Mutating a minibinder against a sea cucumber thioesterase-like protein

The starting design was a helical minibinder of 94 residues, modelled against the putative acyl-coenzyme A thioesterase 13-like protein of Stichopus japonicus. All structures and binding effects described here were predicted by computation, and none was measured.

Target sequence: MLKLISVHPSKACYEFEIRQEFLTPYSQVQSGLLITVIDAVTFGAASTLFGAEVHGVSLEMSVKRLKDLPVGQKIYITAQATRASPKFFDCSAEFKDEDGILLARGDQMVYLLPPISSQTTKGTSGSILPSKL

Starting design: QQLSEEQARLIFYAYMEMLLVNVPSASREEIRELKRGALPSALAVANFVEVLQNSDDREEKRRSLRRTLRQMRKDGVSDRVIRIFRRLMEELIQ

The predicted pose of the binder on its target:
């Protein structure tokens, strides 16, 4: 399914294969799957950038489907994270076919939460997260 | 070929996040616990990830998992983190 190919600071590369059971009745990739994959791979890249227990709240997320995602074929995902400020990072995931054609792209800006200590779950987190999903 | 400690840490973090996709029962809370609690064993986990992704032999994967769990205990990883890791990896091997 999702397979880690390589990691570098701020960047992680994955191989992904969509199985038939992940399609809608109209043969489209489920939106929830695509969002979940984008979120996982971008936080994977962010973890390589910060080197520690990175956690954050997505302030903005955009998803662009440029072409159909093929079933049963390899999709290559390059996820990348960049520190935008002491409290924010930007991250992206590009989905390409075996020929390097861009199929989809996801981007998000993430507010960094404190590591280890208890998280603040008051209004800010709840208000932002539900509106994005 | 030997992985550096730095490379193993990068693999460990990237791999833990992708469990949210590959293991239906995984939760963000469990992933955070794994990332926080298992870093000393990152090299052992990175080596296990290599076997998990490149082998078609279920028994090879299970042997590698058992070695990895033993190393995690030896490195002082808590029983709670080890139990979460084992459960998620066994789901993935199935």
């Amino acid at each position: 399914m999702l397979k880690l190919i390589s990691v570098h600071p701020s960047k992680a590369c994955y191989e992904f294969e969509i199985r038939q059971e992940f399609l809608t009745p109209y043969s489209q990739v489920q939106s929830g799957l695509l969002i979940t994959v984008i979120d996982a791979v971008t936080f994977g890249a962010a973890s390589t950038l910060f080197g520690a227990e990175v956690h954050g709240v997505s302030l903005e997320m955009s998803v662009k489907r440029l072409k159909d995602l093929p079933v049963g074929q390899k999709i290559y995902i390059t996820a990348q994270a960049t520190r935008a400020s002491p409290k924010f990072f930007d991250c992206s995931a590009e989905f390409k076919d075996e020929d390097g054609i861009l199929l989809a792209r996801g981007d998000q800006m993430v507010y960094l939460l404190p590591p280890i200590s208890s998280q603040t779950t008051k209004g800010t987190s709840g208000s932002i997260l539900p509106s994005k999903l | 070929q030997q992985l550096s400690e730095e490379q193993a840490r990068l693999i460990f973090y990237a791999y833990m996040e992708m469990l949210l996709v590959n293991v239906p029962s995984a939760s963000r809370e469990e992933i955070r616990e794994l990332k926080r609690g298992a870093l000393p064993s990152a090299l052992a986990v990175a080596n296990f990830v290599e076997v998990l992704q490149n082998s078609d032999d279920r028994e090879e994967k299970r042997r590698s998992l058992r070695r990895t769990l033993r190393q995690m205990r030896k490195d002082g990883v808590s029983d709670r983190v080890i139990r979460i890791f084992r459960r998620l990896m066994e789901e993935l091997i199935q």

The binder's first helix supplied most of the interface, lying across the target's N-terminal strand region, the helix bearing Thr36 to Thr48, and the loop that followed. Helix 2 formed salt bridges to target Asp39 and Glu53, while helix 3 reached target Lys3 and Leu4. Each round mutated the best design so far, called the template.

Round 1. Together, A14G and L20N in helix 1 made predicted affinity far lower. Binder Ala14 had rested against target Leu4, while Leu20 only grazed target Thr36. The variant could not be placed reliably. Glycine may have loosened the helix and left a gap, but the two effects were not separated.

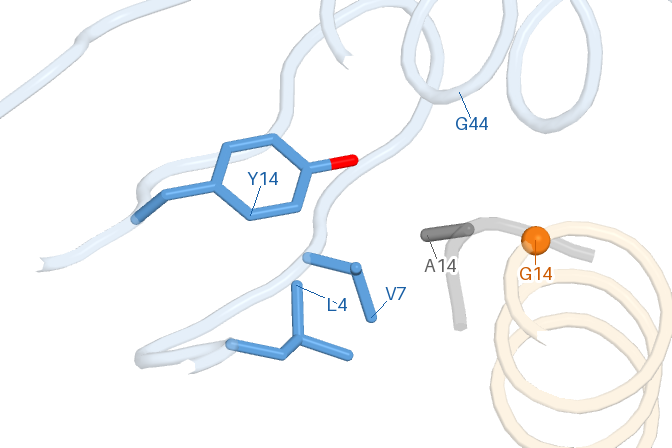
A14G overlaid on the template's pose, with the old side chain gray, the new residue orange, and target Leu4, Val7, Tyr14 and Gly44 blue. These views use one predicted model apiece and draw its polar contacts as dashes; the discussion ignores those that don't recur across predictions.

Round 2. With Q7M and N22S, predicted affinity was much lower. From opposite ends of helix 1, Gln7 and Asn22 had hydrogen-bonded to the backbone of target Val7 and Leu2, respectively. No dependable binding mode emerged, perhaps because neither replacement kept an amide side chain.

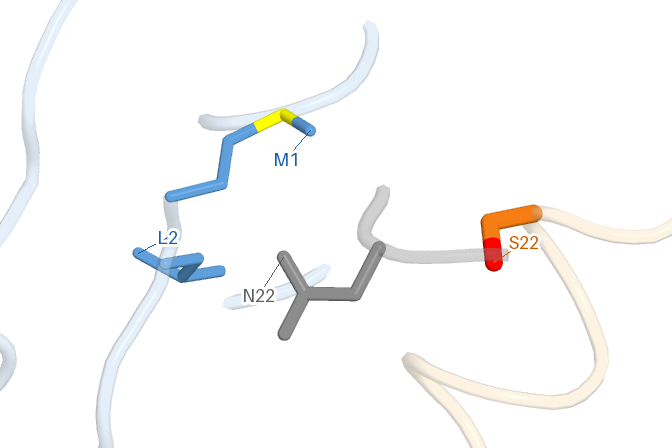
N22S overlaid on the template's pose beside target Met1 and Leu2.

Round 3. R36K in helix 2 lowered predicted affinity sharply. Binder Arg36 had formed a salt bridge with target Glu53 and touched Ile116. Lysine kept the charge, yet the placement became uncertain, suggesting that arginine's reach or broad guanidinium group mattered.

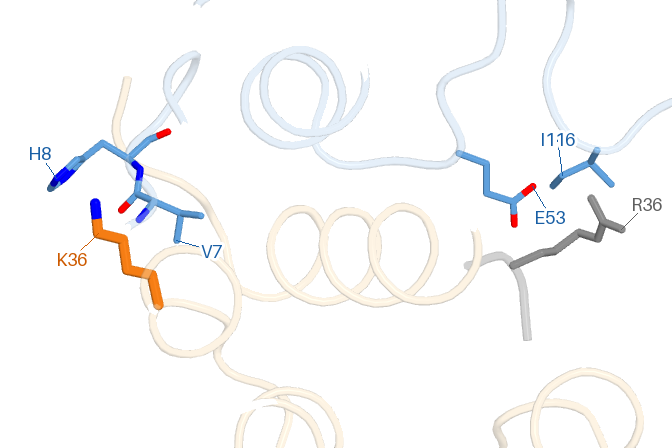
R36K overlaid on the template's pose near target Glu53 and Ile116.

Round 4. E17A in helix 1 gave far lower predicted affinity. Binder Glu17 had lain against Phe43 and Gly44 of the target helix. Alanine may have been too short to fill the space over that glycine, though there was no trustworthy pose to confirm this.

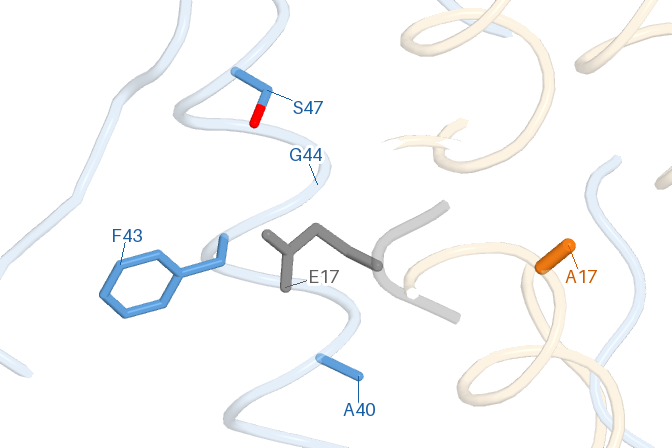
E17A overlaid on the template's pose, facing target Ala40, Phe43, Gly44 and Ser47.

Round 5. Tried alone, Q7M again left predicted affinity much lower, and the binder's position unsettled. Methionine could not reproduce glutamine's hydrogen bond to the backbone of target Val7, a plausible cause. This mutation was enough for a loss like that in round 2, so the effect of N22S remained unknown.

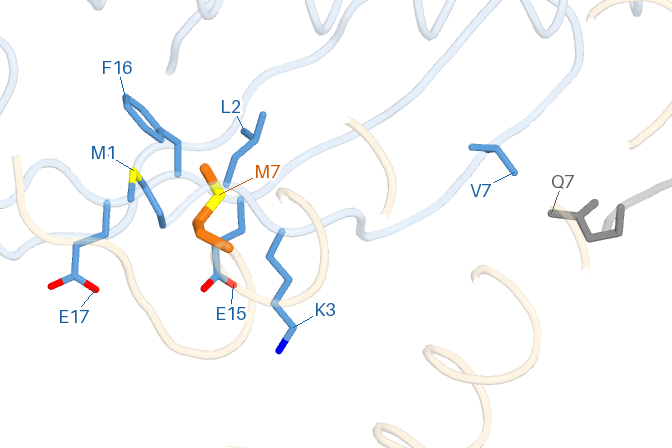
Q7M overlaid on the template's pose, with target residues including Met1, Leu2, Lys3 and Val7.

Round 6. After L10K in helix 1, predicted affinity fell steeply. Binder Leu10 had nestled among target Val7, His8, Pro9 and Thr48. The variant lacked a convincing placement, probably because this largely nonpolar niche offered little compensation for burying a charge.

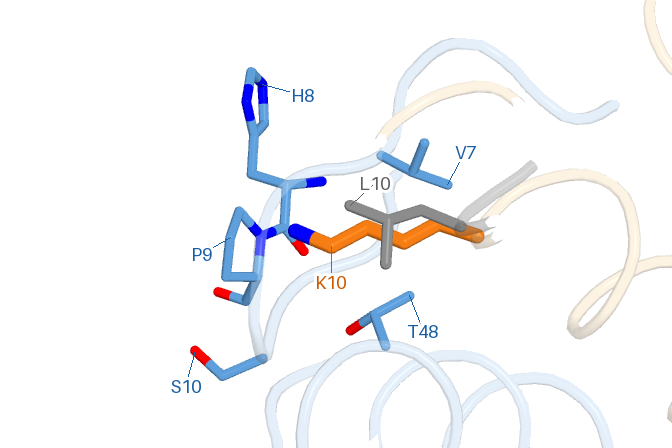
L10K overlaid on the template's pose among target Val7, His8, Pro9 and Thr48.

Round 7. Y13K in helix 1 and K35H in helix 2 produced far lower predicted affinity. Binder Tyr13 had covered target Ser47, Gly51 and Ala52, and Lys35 had hydrogen-bonded to the same serine. The new contacts could not be read with confidence, and neither mutation could be singled out.

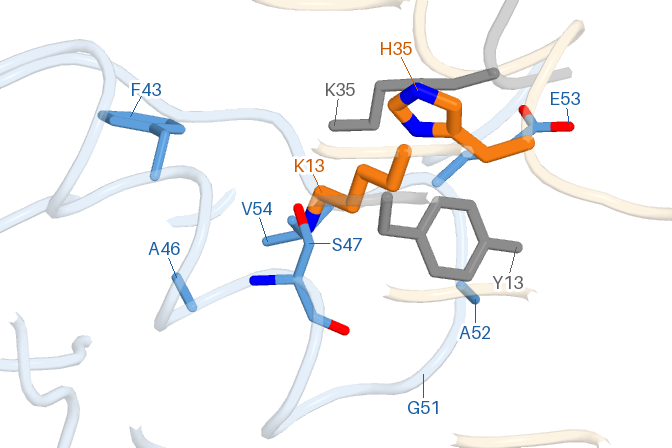
Y13K and K35H overlaid on the template's pose near target Ser47, Gly51, Ala52 and Glu53.

Round 8. For Y13M, predicted affinity was also much lower. Flexible methionine may have fitted the surface at target Ser47, Gly51 and Ala52 less well than tyrosine in this template, but no reliable model showed how.

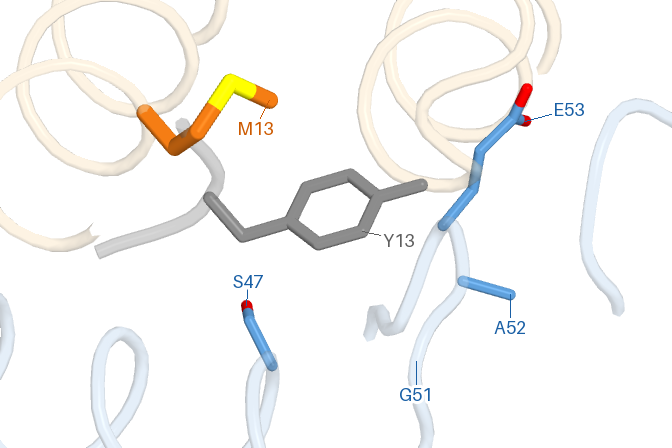
Y13M overlaid on the template's pose beside target Ser47, Gly51, Ala52 and Glu53.

Round 9. A14S brought a large drop in predicted affinity and left the binding mode unresolved. It added a hydroxyl where alanine's methyl had met target Leu4. Consistent with round 1, this suggested a preference for a nonpolar, helix-favoring residue.

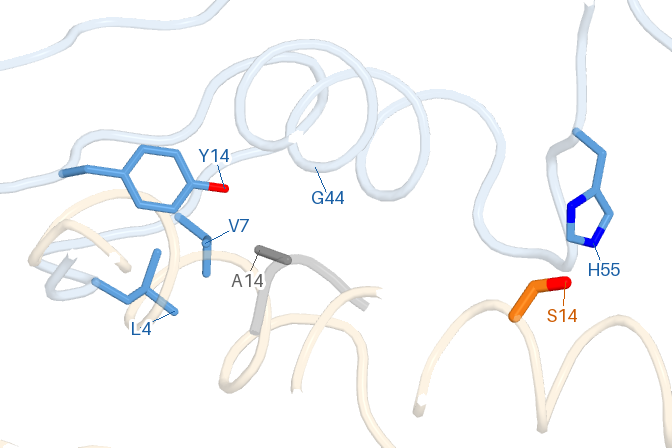
A14S overlaid on the template's pose near target Leu4, Val7, Tyr14 and Gly44.

Round 10. With E17N, predicted affinity was higher, and the variant became the template. Binder Asn17 kept the contacts with target Phe43 and Gly44 and added a hydrogen bond to Ser47, although binder Asn54 lost its bond to target Lys3. A neutral amide plausibly suited this spot, offering packing and hydrogen bonding that alanine lacked without glutamate's charge.

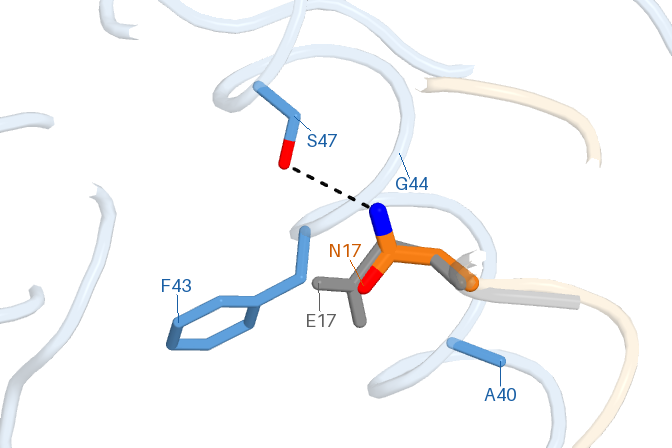
E17N with target Ala40, Phe43, Gly44 and Ser47.

Round 11. M18Q in helix 1 lowered predicted affinity. Binder Met18 had lain against target Leu2, Lys3, Leu4 and Tyr14. Glutamine hydrogen-bonded to the Leu2 backbone but gave up Lys3 and Leu4. Elsewhere, binder Leu10 lost target His8 and Pro9, while contacts with target Glu53 appeared. The gains apparently did not repay the lost hydrophobic packing.

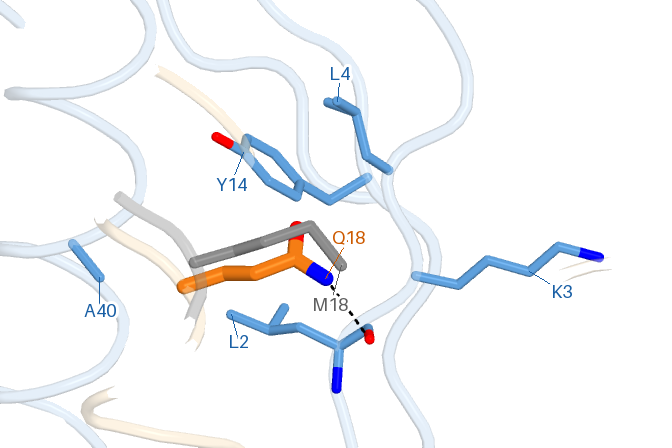
M18Q among target Leu2, Lys3, Leu4, Tyr14 and Ala40.

Round 12. N22L left predicted affinity far lower than the template's. Binder Asn22 had touched target Met1 and Leu2 and bonded to the latter's backbone. Leucine, similar in size, had no side-chain group for that bond, which may explain why no credible pose was found.

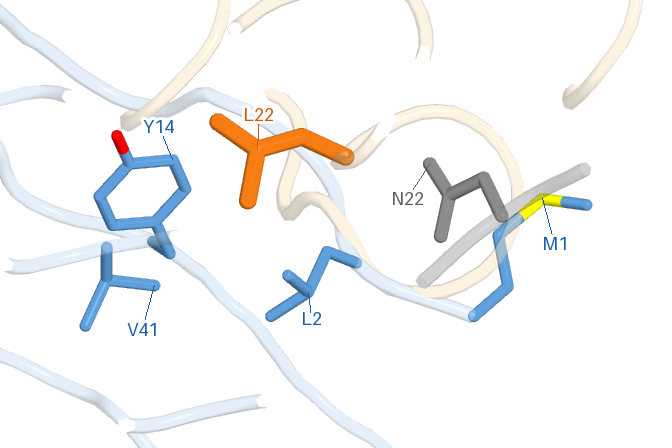
N22L overlaid on the template's pose near target Met1, Leu2, Tyr14 and Val41.

Round 13. On the E17N template, Y13L gave much lower predicted affinity. Leucine replaced the ring that lay where the target helix met the Gly51 and Ala52 loop. With the variant's placement uncertain, no new contacts were available to explain the loss.

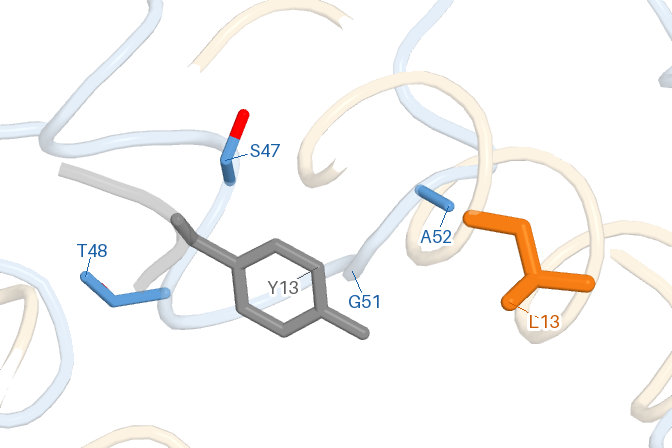
Y13L overlaid on the template's pose against target Ser47, Thr48, Gly51 and Ala52.

Round 14. K35L in helix 2 and V45I in helix 3 raised predicted affinity, and both were carried forward. Binder Leu35 kept lysine's contact with target Ala52 but lost the hydrogen bond to Ser47. Position 45 had no lasting target contact before or after. The pose shifted, and a backbone hydrogen bond from binder Ala14 to target Tyr14 disappeared. Leucine may have suited the nonpolar Ala52, or isoleucine may have steadied the binder's fold, but neither was tested alone.

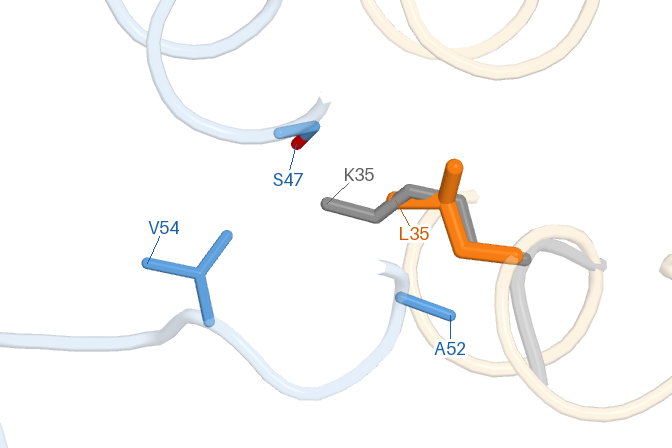
K35L beside target Ser47, Ala52 and Val54.

Round 15. Y13L was tried again on the new template; this time predicted affinity was higher, and it was kept. Like tyrosine, binder Leu13 met target Ser47, Thr48, Gly51 and Ala52. The pose shifted again, bringing binder Leu35 against target Glu53, so the smaller side chain may have allowed a better seating. Only K35L and V45I distinguished this from round 13, showing how strongly a mutation's predicted effect depended on its background.

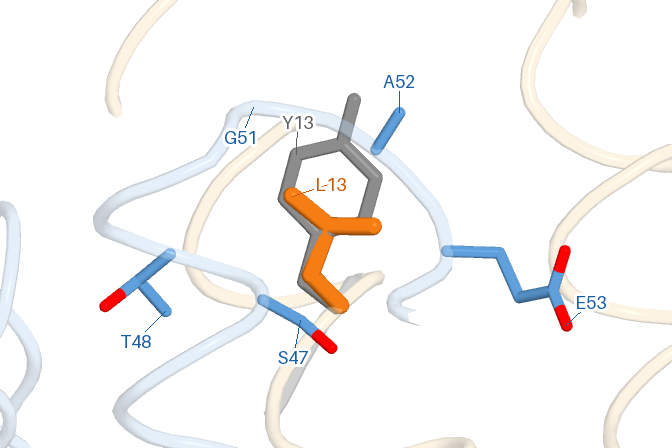
Y13L with target Ser47, Thr48, Gly51, Ala52 and Glu53.

Round 16. Combining I11Y and L13F in helix 1 gave lower predicted affinity, so the template stood. Binder Tyr11 retained isoleucine's contacts with target Leu4 and Val7, and Phe13 retained those of Leu13. Binder Arg36 gained target Ser117, but Tyr15 lost target Leu4 and Leu20 lost target Thr36. One or both bulky rings may have nudged the helix out of register.

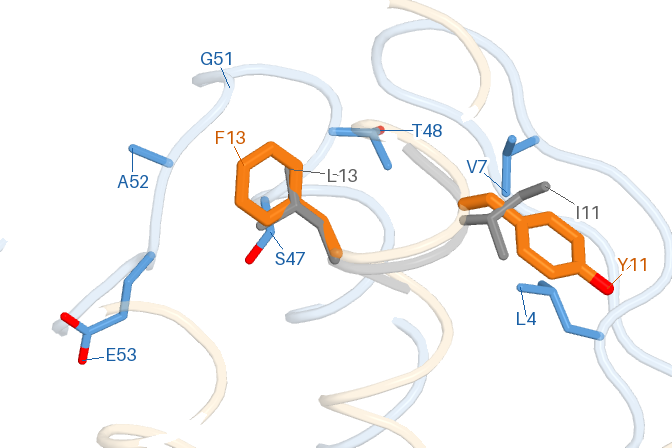
I11Y and L13F with target residues including Leu4, Val7, Ser47, Thr48, Gly51 and Ala52.

The best design was that of round 15, carrying Y13L, E17N, K35L and V45I. Its predicted affinity was far higher than the starting design's, and its interface was modelled with confidence.

Final design: QQLSEEQARLIFLAYMNMLLVNVPSASREEIRELLRGALPSALAIANFVEVLQNSDDREEKRRSLRRTLRQMRKDGVSDRVIRIFRRLMEELIQ

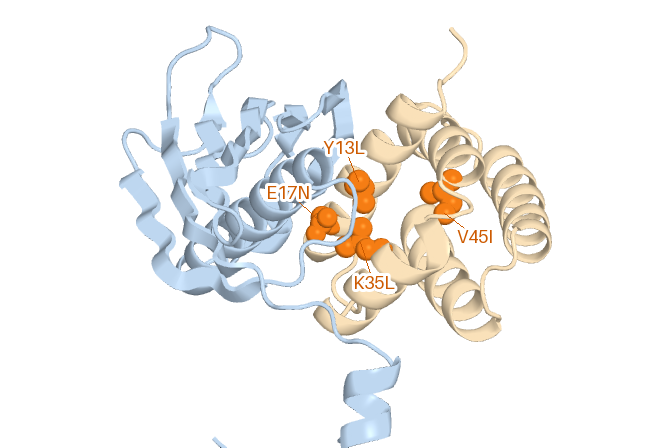
The whole final complex, with the target pale blue, the binder pale orange and the side chains that differ from the start as orange spheres.

For this target, the predictions favored a largely hydrophobic face on binder helix 1. Leu10, Ile11, Ala14, Tyr15 and Met18 lay along the target's N-terminal region, and Leu20 and Val21 met its helix. Amides supplied the polar anchors, with binder Gln7 and Asn22 bonding to target backbone and Asn17 to target Ser47. On helix 2, Arg36 paired with target Glu53. Binder Arg28 bridged to target Asp39 and Gln53 bonded to the target's Leu4 backbone, though neither was varied. Near the target's Gly51 to Glu53 loop, leucine was favored at binder position 13, but only once Leu35 and Ile45 were present.

The predictions argued against lysine at binder positions 10 and 36, methionine at 7, serine at 14, alanine at 17, glutamine at 18 and leucine at 22. They also disfavored methionine at 13 in the starting design, and aromatic rings introduced together at 11 and 13 in the final one.